User: The target is the hydrogenase maturation nickel metallochaperone HypA from a Rhodospirillaceae bacterium.

Target sequence: MHEVSLCESILKILEKKAQEDGFSQVVKVQLTVGEYSGACQESMAFCFPMVAKGTLAEGAELEFQSVEGTDLRVSKLEVG

Starting nanobody, numbered sequentially along the chain: EVQLQASGGGFVQPGGSLRLSCAASGYTSSILVIGWFRQAPGKEREFVSAIGSSSGSYTYYADSVKGRFTISRDNSKNTVYLQMNSLRAEDTATYYCAPLVSAGAFYRASSYKYWGQGTQVTVSS

Predicted complex (target, then binder):
Amino acid sequence: MHEVSLCESILKILEKKAQEDGFSQVVKVQLTVGEYSGACQESMAFCFPMVAKGTLAEGAELEFQSVEGTDLRVSKLEVG
Amino acid sequence: EVQLQASGGGFVQPGGSLRLSCAASGYTSSILVIGWFRQAPGKEREFVSAIGSSSGSYTYYADSVKGRFTISRDNSKNTVYLQMNSLRAEDTATYYCAPLVSAGAFYRASSYKYWGQGTQVTVSS
């Protein structure tokens, strides 16, 4: 399922940011999701918590901001 | 506002079975996941099981109930079921179903904002 690969990519972004900015836990991730990006919010809601287990993003809330187009990016973080 | 109504609880002997129901009433909304939780006296709410609200392809179980409980969905009735088999005394609790309307961690009670009344399950020897 491509949502697993997408969730893994998001996690890599969070880990890189953690190294750069010096945080060790993510509380909330806001994703900007284009309607043509191919991402499904229901599948992401299941996949991300599972991929994130044992990582800095374990238990993090995943918030969606819908937009037009194909965009898919991390637009906001809350860290702990 | 959507409301989820849990029902089907009761008294049962160890080894017995019960099927709980979670029915949506009122207006439908962007529910992502329907989660089942339980709370025994003196304890915090504990995750039991979850199912995706639209497709039903995604299910998840807490380790303590895996193999004994089955979550399912009847799309024609807009109802989620929790089949509980091989019940034990430690399954005694008030059981709740709740809608996950934002993509929080579905296994954490803090991710759910709307809680209805629960249904009591009592397993007595």
């Amino acid at each position: 399922m491509h949502e697993v690969s997408l969730c893994e990519s998001i996690l890599k972004i969070l880990e890189k940011k953690a190294q750069e900015d010096g945080f060790s836990q993510v509380v909330k991730v806001q994703l900007t999701v284009g309607e043509y990006s191919g991402a499904c919010q229901e599948s992401m809601a299941f996949c991300f918590p599972m991929v994130a287990k044992g990582t800095l993003a374990e238990g993090a809330e995943l918030e969606f901001q819908s937009v037009e187009g194909t965009d898919l990016r991390v637009s906001k973080l809350e860290v702990g | 506002e959507v409301q989820l109504q849990a029902s089907g609880g009761g008294f049962v002997q160890p080894g017995g079975s019960l099927r709980l129901s979670c029915a949506a009433s009122g207006y439908t909304s962007s529910i992502l996941v329907i989660g089942w939780f339980r709370q025994a006296p003196g304890k915090e709410r504990e995750f039991v099981s979850a199912i995706g609200s639209s497709s039903g392809s995604y299910t998840y179980y807490a380790d303590s109930v895996k193999g004994r409980f089955t979550i399912s969905r009847d799309n024609s009735k807009n109802t989620v079921y929790l089949q509980m088999n091989s019940l034990r005394a430690e399954d005694t609790a008030t059981y709740y179903c709740a809608p996950l309307v934002s993509a929080g961690a579905f296994y954490r009670a803090s991710s759910y904002k709307y809680w209805g009344q629960g249904t009591q399950v009592t397993v007595s020897s």

Reply: All structures and binding outcomes discussed here are computed predictions, not measurements.

User: What does Tyr107→Met in the binder's CDR3 do?

Reply: The variant ranks worse than the starting design, so Tyr107 stays. The edit trades an aromatic ring for a flexible chain, but neither design has a reliable placement on the target, which leaves no contacts to explain the difference.

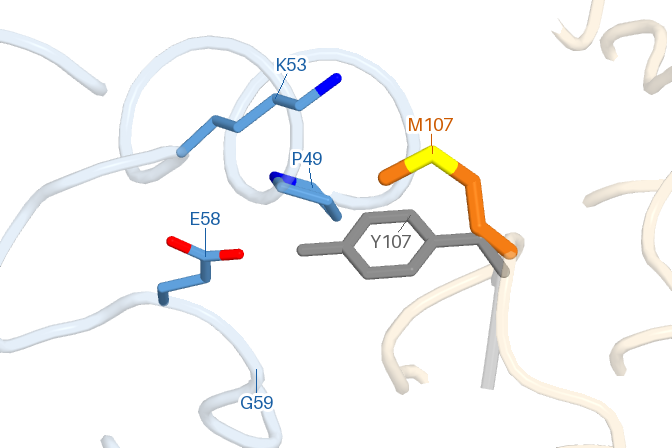
Tyr107→Met, with the old side chain in gray, the new one in orange, and target Pro49, Lys53, Glu58 and Gly59 in blue. Here and below, any dashes link polar atoms that lie close in one sampled model; the text counts only contacts that most of the models share.

User: And Gly104→Arg, in the same loop?

Reply: It ranks better and becomes the best design so far. The nanobody now takes a defined position, with Arg104 lying against target Glu61 and forming a salt bridge to it. Glycine has no side chain to offer that carboxylate, so the long, positively charged arginine plausibly gives the loop an anchor.

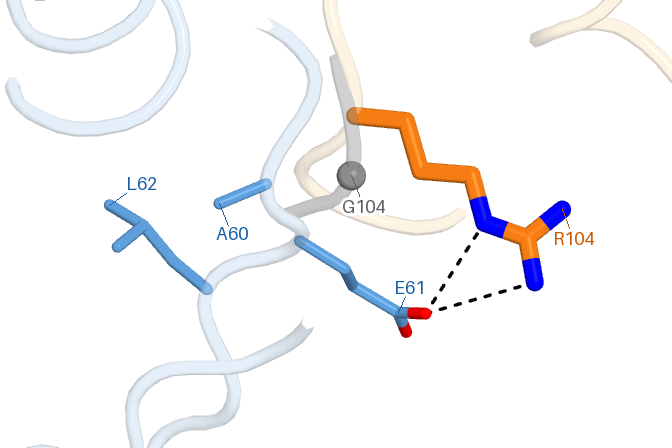
Gly104→Arg beside target Ala60, Glu61 and Leu62.

User: How does Gly52→Glu in CDR2 fare?

Reply: The modelled interface improves, and Glu52 is carried forward with Arg104. Glycine only grazes target Glu42 and Phe46, whereas glutamate rests against both. Binder Leu32 and Ser54 also settle against target Glu42, and binder Tyr58 against target Cys47. The added packing apparently outweighs two costs: Ser54 loses its hydrogen bonds to Glu42, and the two negative glutamates sit close together.

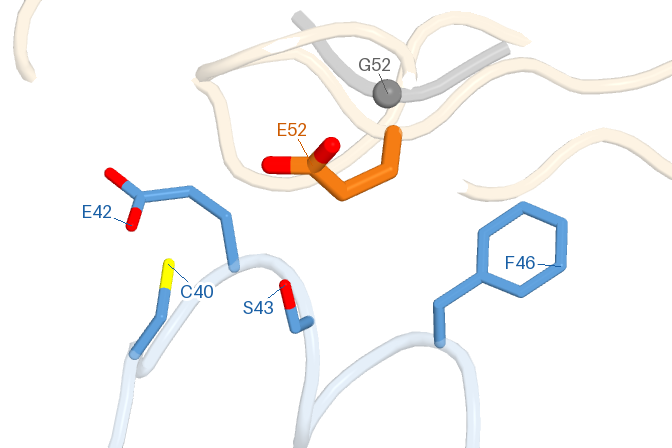
Gly52→Glu with target Cys40, Glu42, Ser43 and Phe46.

User: What about Glu52→Tyr?

Reply: This variant ranks far worse, and Glu52 stays. Where glutamate fits against target Glu42 and Phe46, tyrosine leaves the nanobody without a dependable binding position. Its rigid ring may be too bulky for the space beside this target helix.

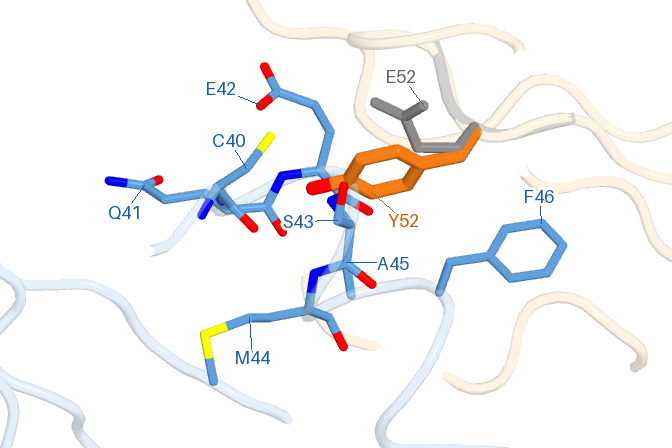
Glu52→Tyr laid onto the earlier design's pose, along target Cys40 through Phe46.

User: What happens with Leu32→Thr in CDR1?

Reply: It is expected to be a much weaker binder, so leucine is retained. Leu32 nestles against target Glu42 and Ala45, and with threonine no convincing complex emerges. Being shorter and more polar, threonine probably cannot cover the small nonpolar patch that leucine reaches.

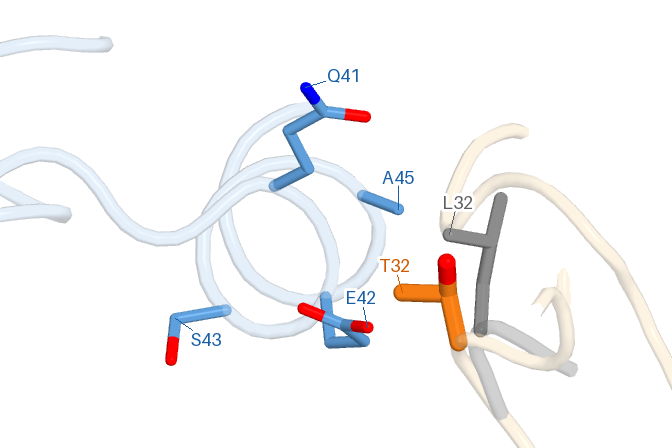
Leu32→Thr superimposed on the earlier design's pose, near target Gln41, Glu42, Ser43 and Ala45.

User: How does Glu52→Ser compare?

Reply: It underperforms in silico and is dropped. Serine still touches target Glu42 and Phe46, removes the like-charge pairing, and lets binder Ser54 regain its hydrogen bonds to Glu42. However, binder Leu32 and Ser54 lose their packing against Glu42, as does binder Tyr58 against target Cys47. This suggests that close fit across the patch matters more than those hydrogen bonds.

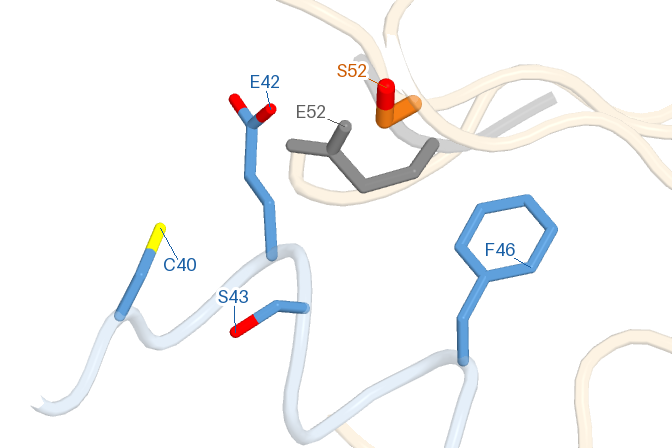
Glu52→Ser with target Cys40, Glu42, Ser43 and Phe46.

User: What does Phe106→Gly do in CDR3?

Reply: The modelled interface deteriorates sharply, and the edit is discarded. Phe106 sits on a hydrophobic surface made by target Phe46, Pro49 and Met50. With glycine, the nanobody's placement becomes uncertain, probably because that surface is left uncovered and the loop is more flexible.

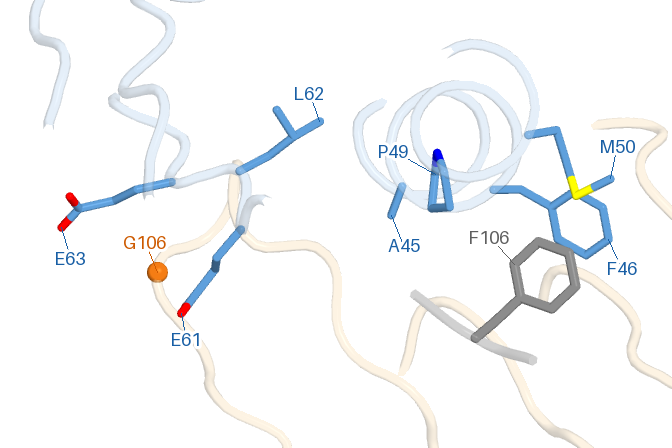
Phe106→Gly laid onto the earlier design's pose, with target residues including Phe46, Pro49 and Met50.

User: And Ser54→Asp in CDR2?

Reply: That ranks worse, so Ser54 remains. Both side chains lie against target Glu42, but aspartate brings a negative charge close to it. With binder Glu52 already nearby, another carboxylate likely adds repulsion without any new packing to compensate.

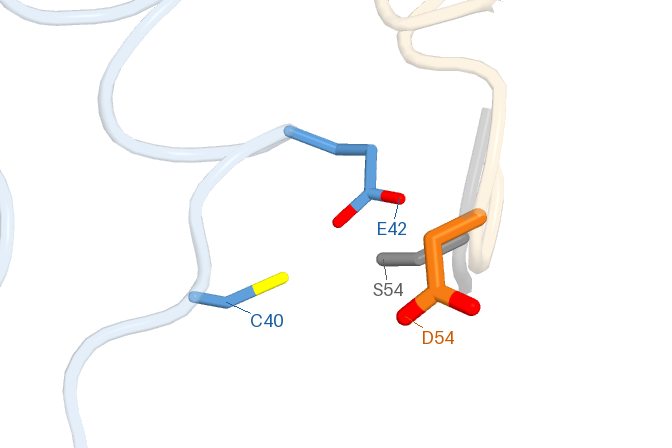
Ser54→Asp next to target Cys40 and Glu42.

User: What comes of Ser102→Arg in CDR3?

Reply: It outperforms the best design so far in silico and takes its place. Serine hardly reaches target Glu61, while arginine lies along it and forms a salt bridge, joining binder Arg104 at that residue. The extra reach to this acidic spot on a target strand seems worth the approach to the positive target Lys28.

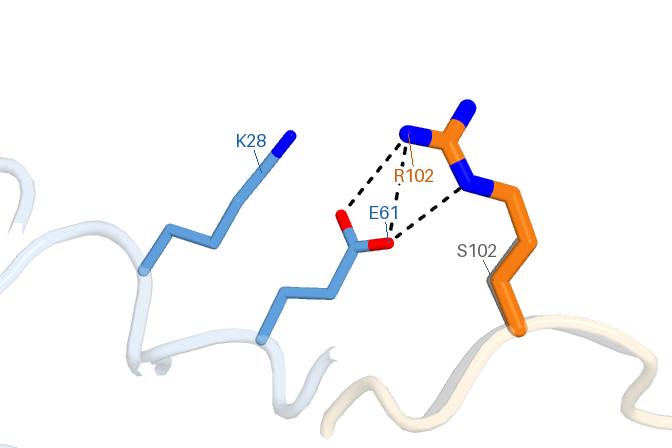
Ser102→Arg with target Lys28 and Glu61.

User: How about Arg108→Leu, also in CDR3?

Reply: The ranking is about the same, and Arg108 is kept. Arginine makes a salt bridge with Glu58 in a target loop, while leucine has no consistent contact with the target. That bridge appears to contribute little, as is common for charge pairs exposed to water.

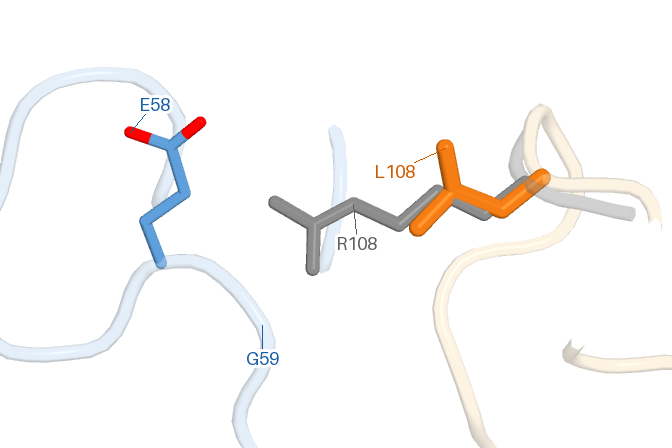
Arg108→Leu near target Glu58 and Gly59.

User: What is the result of Thr59→Pro in CDR2?

Reply: The variant is expected to be a weaker binder and is set aside. Either residue only brushes target Phe46, and the losses occur nearby. Binder Tyr58 gives up its hydrogen bond to target Glu3 and its contact with target Ser43, and binder Ala50 comes away from target Phe46. Proline's constrained backbone may shift the segment that positions them.

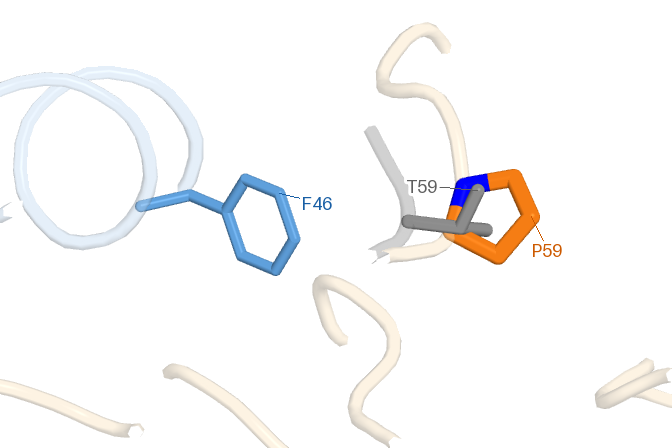
Thr59→Pro beside target Phe46.

User: And Phe106→Trp?

Reply: The modelled interface improves, so Trp106 joins the best design so far. Tryptophan keeps the contacts with target Phe46, Pro49 and Met50 and adds a hydrogen bond to the backbone of Phe46. Its indole offers both a broader hydrophobic face and an NH donor that phenylalanine lacks, and either could contribute to the gain.

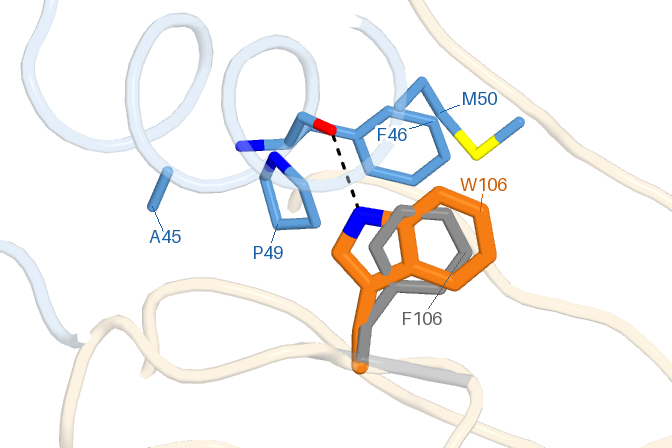
Phe106→Trp with target Ala45, Phe46, Pro49 and Met50.

User: How does Ala103→Pro in CDR3 turn out?

Reply: It ranks far worse, and alanine stays. Ala103 tucks against target Ala45 and Leu62 and shares a backbone-to-backbone hydrogen bond with Leu62. Proline preserves all of this and even reaches target Phe64. Elsewhere, binder Tyr107 loses contact with target Met50, and binder Arg102 is no longer near target Lys28. The loop may be distorted, but the contacts do not explain so large a drop.

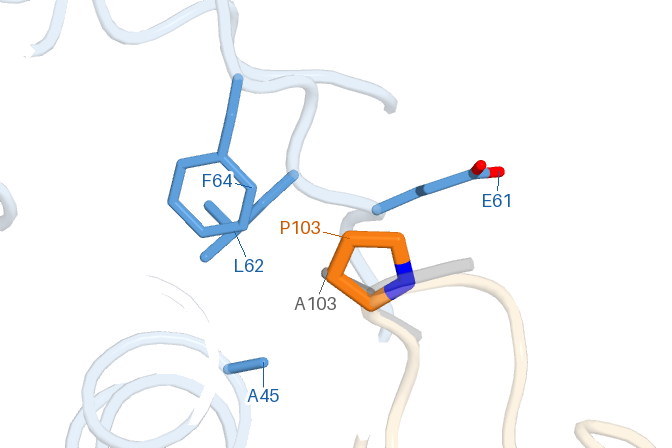
Ala103→Pro among target Ala45, Glu61, Leu62 and Phe64.

User: With Arg102 and Trp106 now in the binder, what does Glu52→Ser do?

Reply: It again ranks worse, leaving Glu52 in place. Serine hydrogen-bonds to target Glu42, as do binder Ser54 and Ser55, but it lacks glutamate's contact with target Phe46. Binder Leu32 and Ser54 also stop packing against Glu42. Taken together, the variants suggest that position 52 needs more reach than glycine or serine, without the bulk of tyrosine.

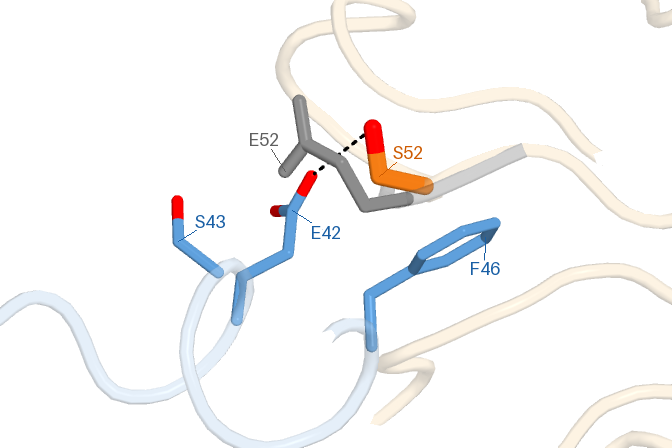
Glu52→Ser beside target Glu42, Ser43 and Phe46.

User: What about Arg102→Lys?

Reply: The predicted outcome is essentially unchanged, so arginine is retained. Lysine still lies against target Glu61, but has neither the salt bridge nor the close approach to target Lys28. Those two changes may cancel, or a long, positive side chain against Glu61 may be all this position needs.

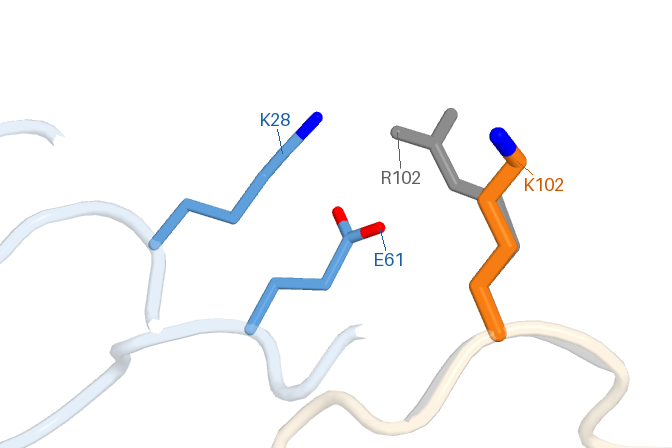
Arg102→Lys with target Lys28 and Glu61.

User: How does Trp106→Ile fare?

Reply: It underperforms by a wide margin in silico, and Trp106 stays. Tryptophan spans target Phe46, Pro49 and Met50, whereas the isoleucine variant finds no reliable docking position. Hydrophobicity alone seems insufficient. Since phenylalanine also supports a defined complex without the hydrogen bond, the likely requirement is a broad aromatic ring.

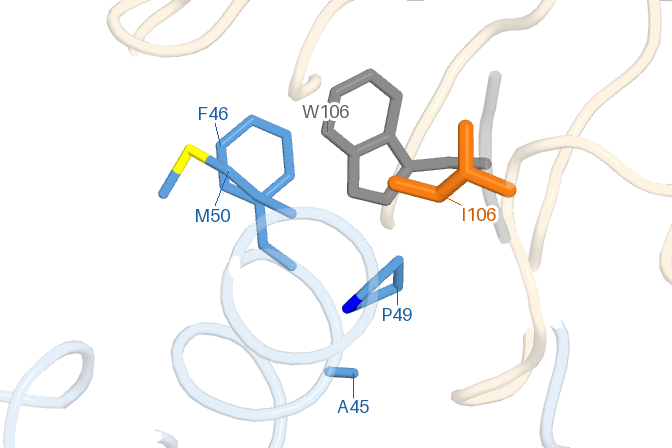
Trp106→Ile near target Ala45, Phe46, Pro49 and Met50.

User: What does Ile51→Lys do in CDR2?

Reply: It ranks about level with the best design so far and is not adopted. Both residues make only glancing contact with target Phe46, which may be why the new charge is tolerated. Nearby, binder Glu52 gains a hydrogen bond to target Ser43, while binder Tyr58 loses its bond to target Glu3.

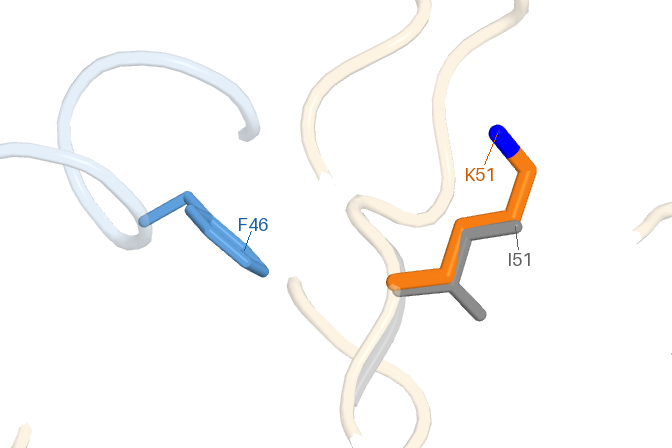
Ile51→Lys with target Phe46.

User: And Ala50→Arg, next to it?

Reply: A much weaker binder is expected, so Ala50 remains. Alanine's methyl group rests directly on target Phe46, and with arginine the prediction no longer settles on a complex. There is probably no room for a long, charged side chain against that ring.

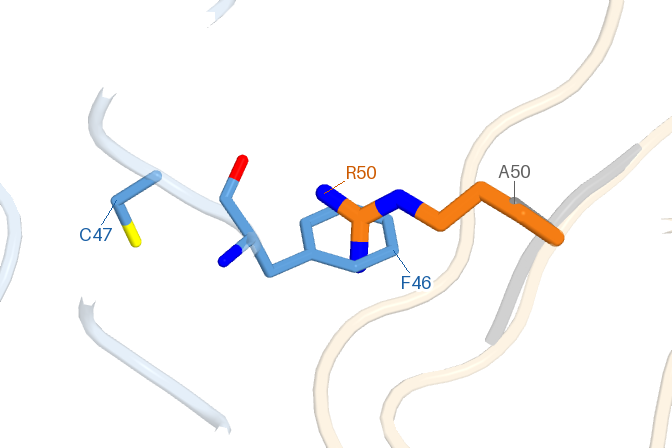
Ala50→Arg overlaid on the earlier design's pose, beside target Phe46 and Cys47.

User: What happens with Ser53→Thr in CDR2?

Reply: The ranking holds roughly steady, and serine is kept. Each residue only skims target Glu42, so threonine's extra methyl group presumably has little to gain or disturb.

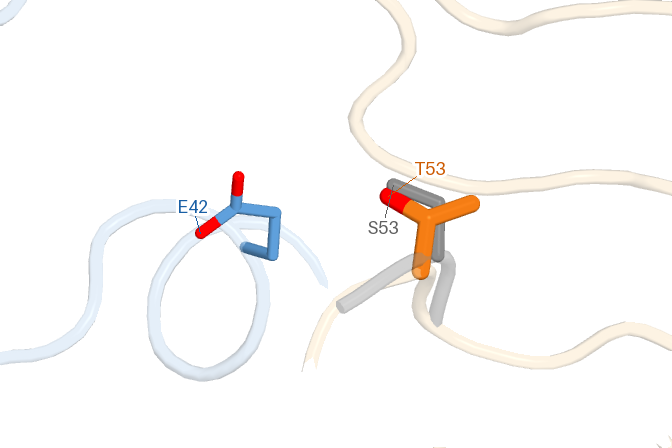
Ser53→Thr next to target Glu42.

User: Which design is best overall?

Reply: It is the one carrying Gly52→Glu + Ser102→Arg + Gly104→Arg + Phe106→Trp, which ranks far better than the start and has a confidently predicted interface.

Final sequence: EVQLQASGGGFVQPGGSLRLSCAASGYTSSILVIGWFRQAPGKEREFVSAIESSSGSYTYYADSVKGRFTISRDNSKNTVYLQMNSLRAEDTATYYCAPLVRARAWYRASSYKYWGQGTQVTVSS

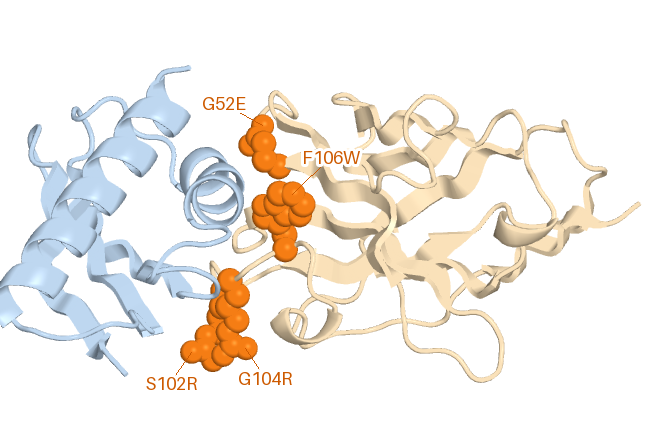
The whole final complex, with the target in pale blue, the binder in pale orange and the side chains that differ from the start as orange spheres.

User: What does this target want from a binder?

Reply: The predictions favor covering the helical patch at target Phe46, Pro49 and Met50 with an aromatic residue at binder position 106, preferably tryptophan. Binder Val33, Ala50, Tyr58, Tyr60 and Tyr107 complete that cover. At the neighboring strand, they favor long, positive side chains against target Glu61: arginine at binder position 104, and arginine or lysine at 102. Between them, binder Ala103 pairs its backbone with target Leu62.

Around target Glu42, the predictions favor snug packing from binder Leu32, Glu52 and a neutral Ser54 over extra hydrogen bonds. In the binder, they argue against losing the ring at 106, a short polar residue at 32, a long charged one at 50, a bulky ring or very small residue at 52, a negative charge at 54, and proline at 59 or 103.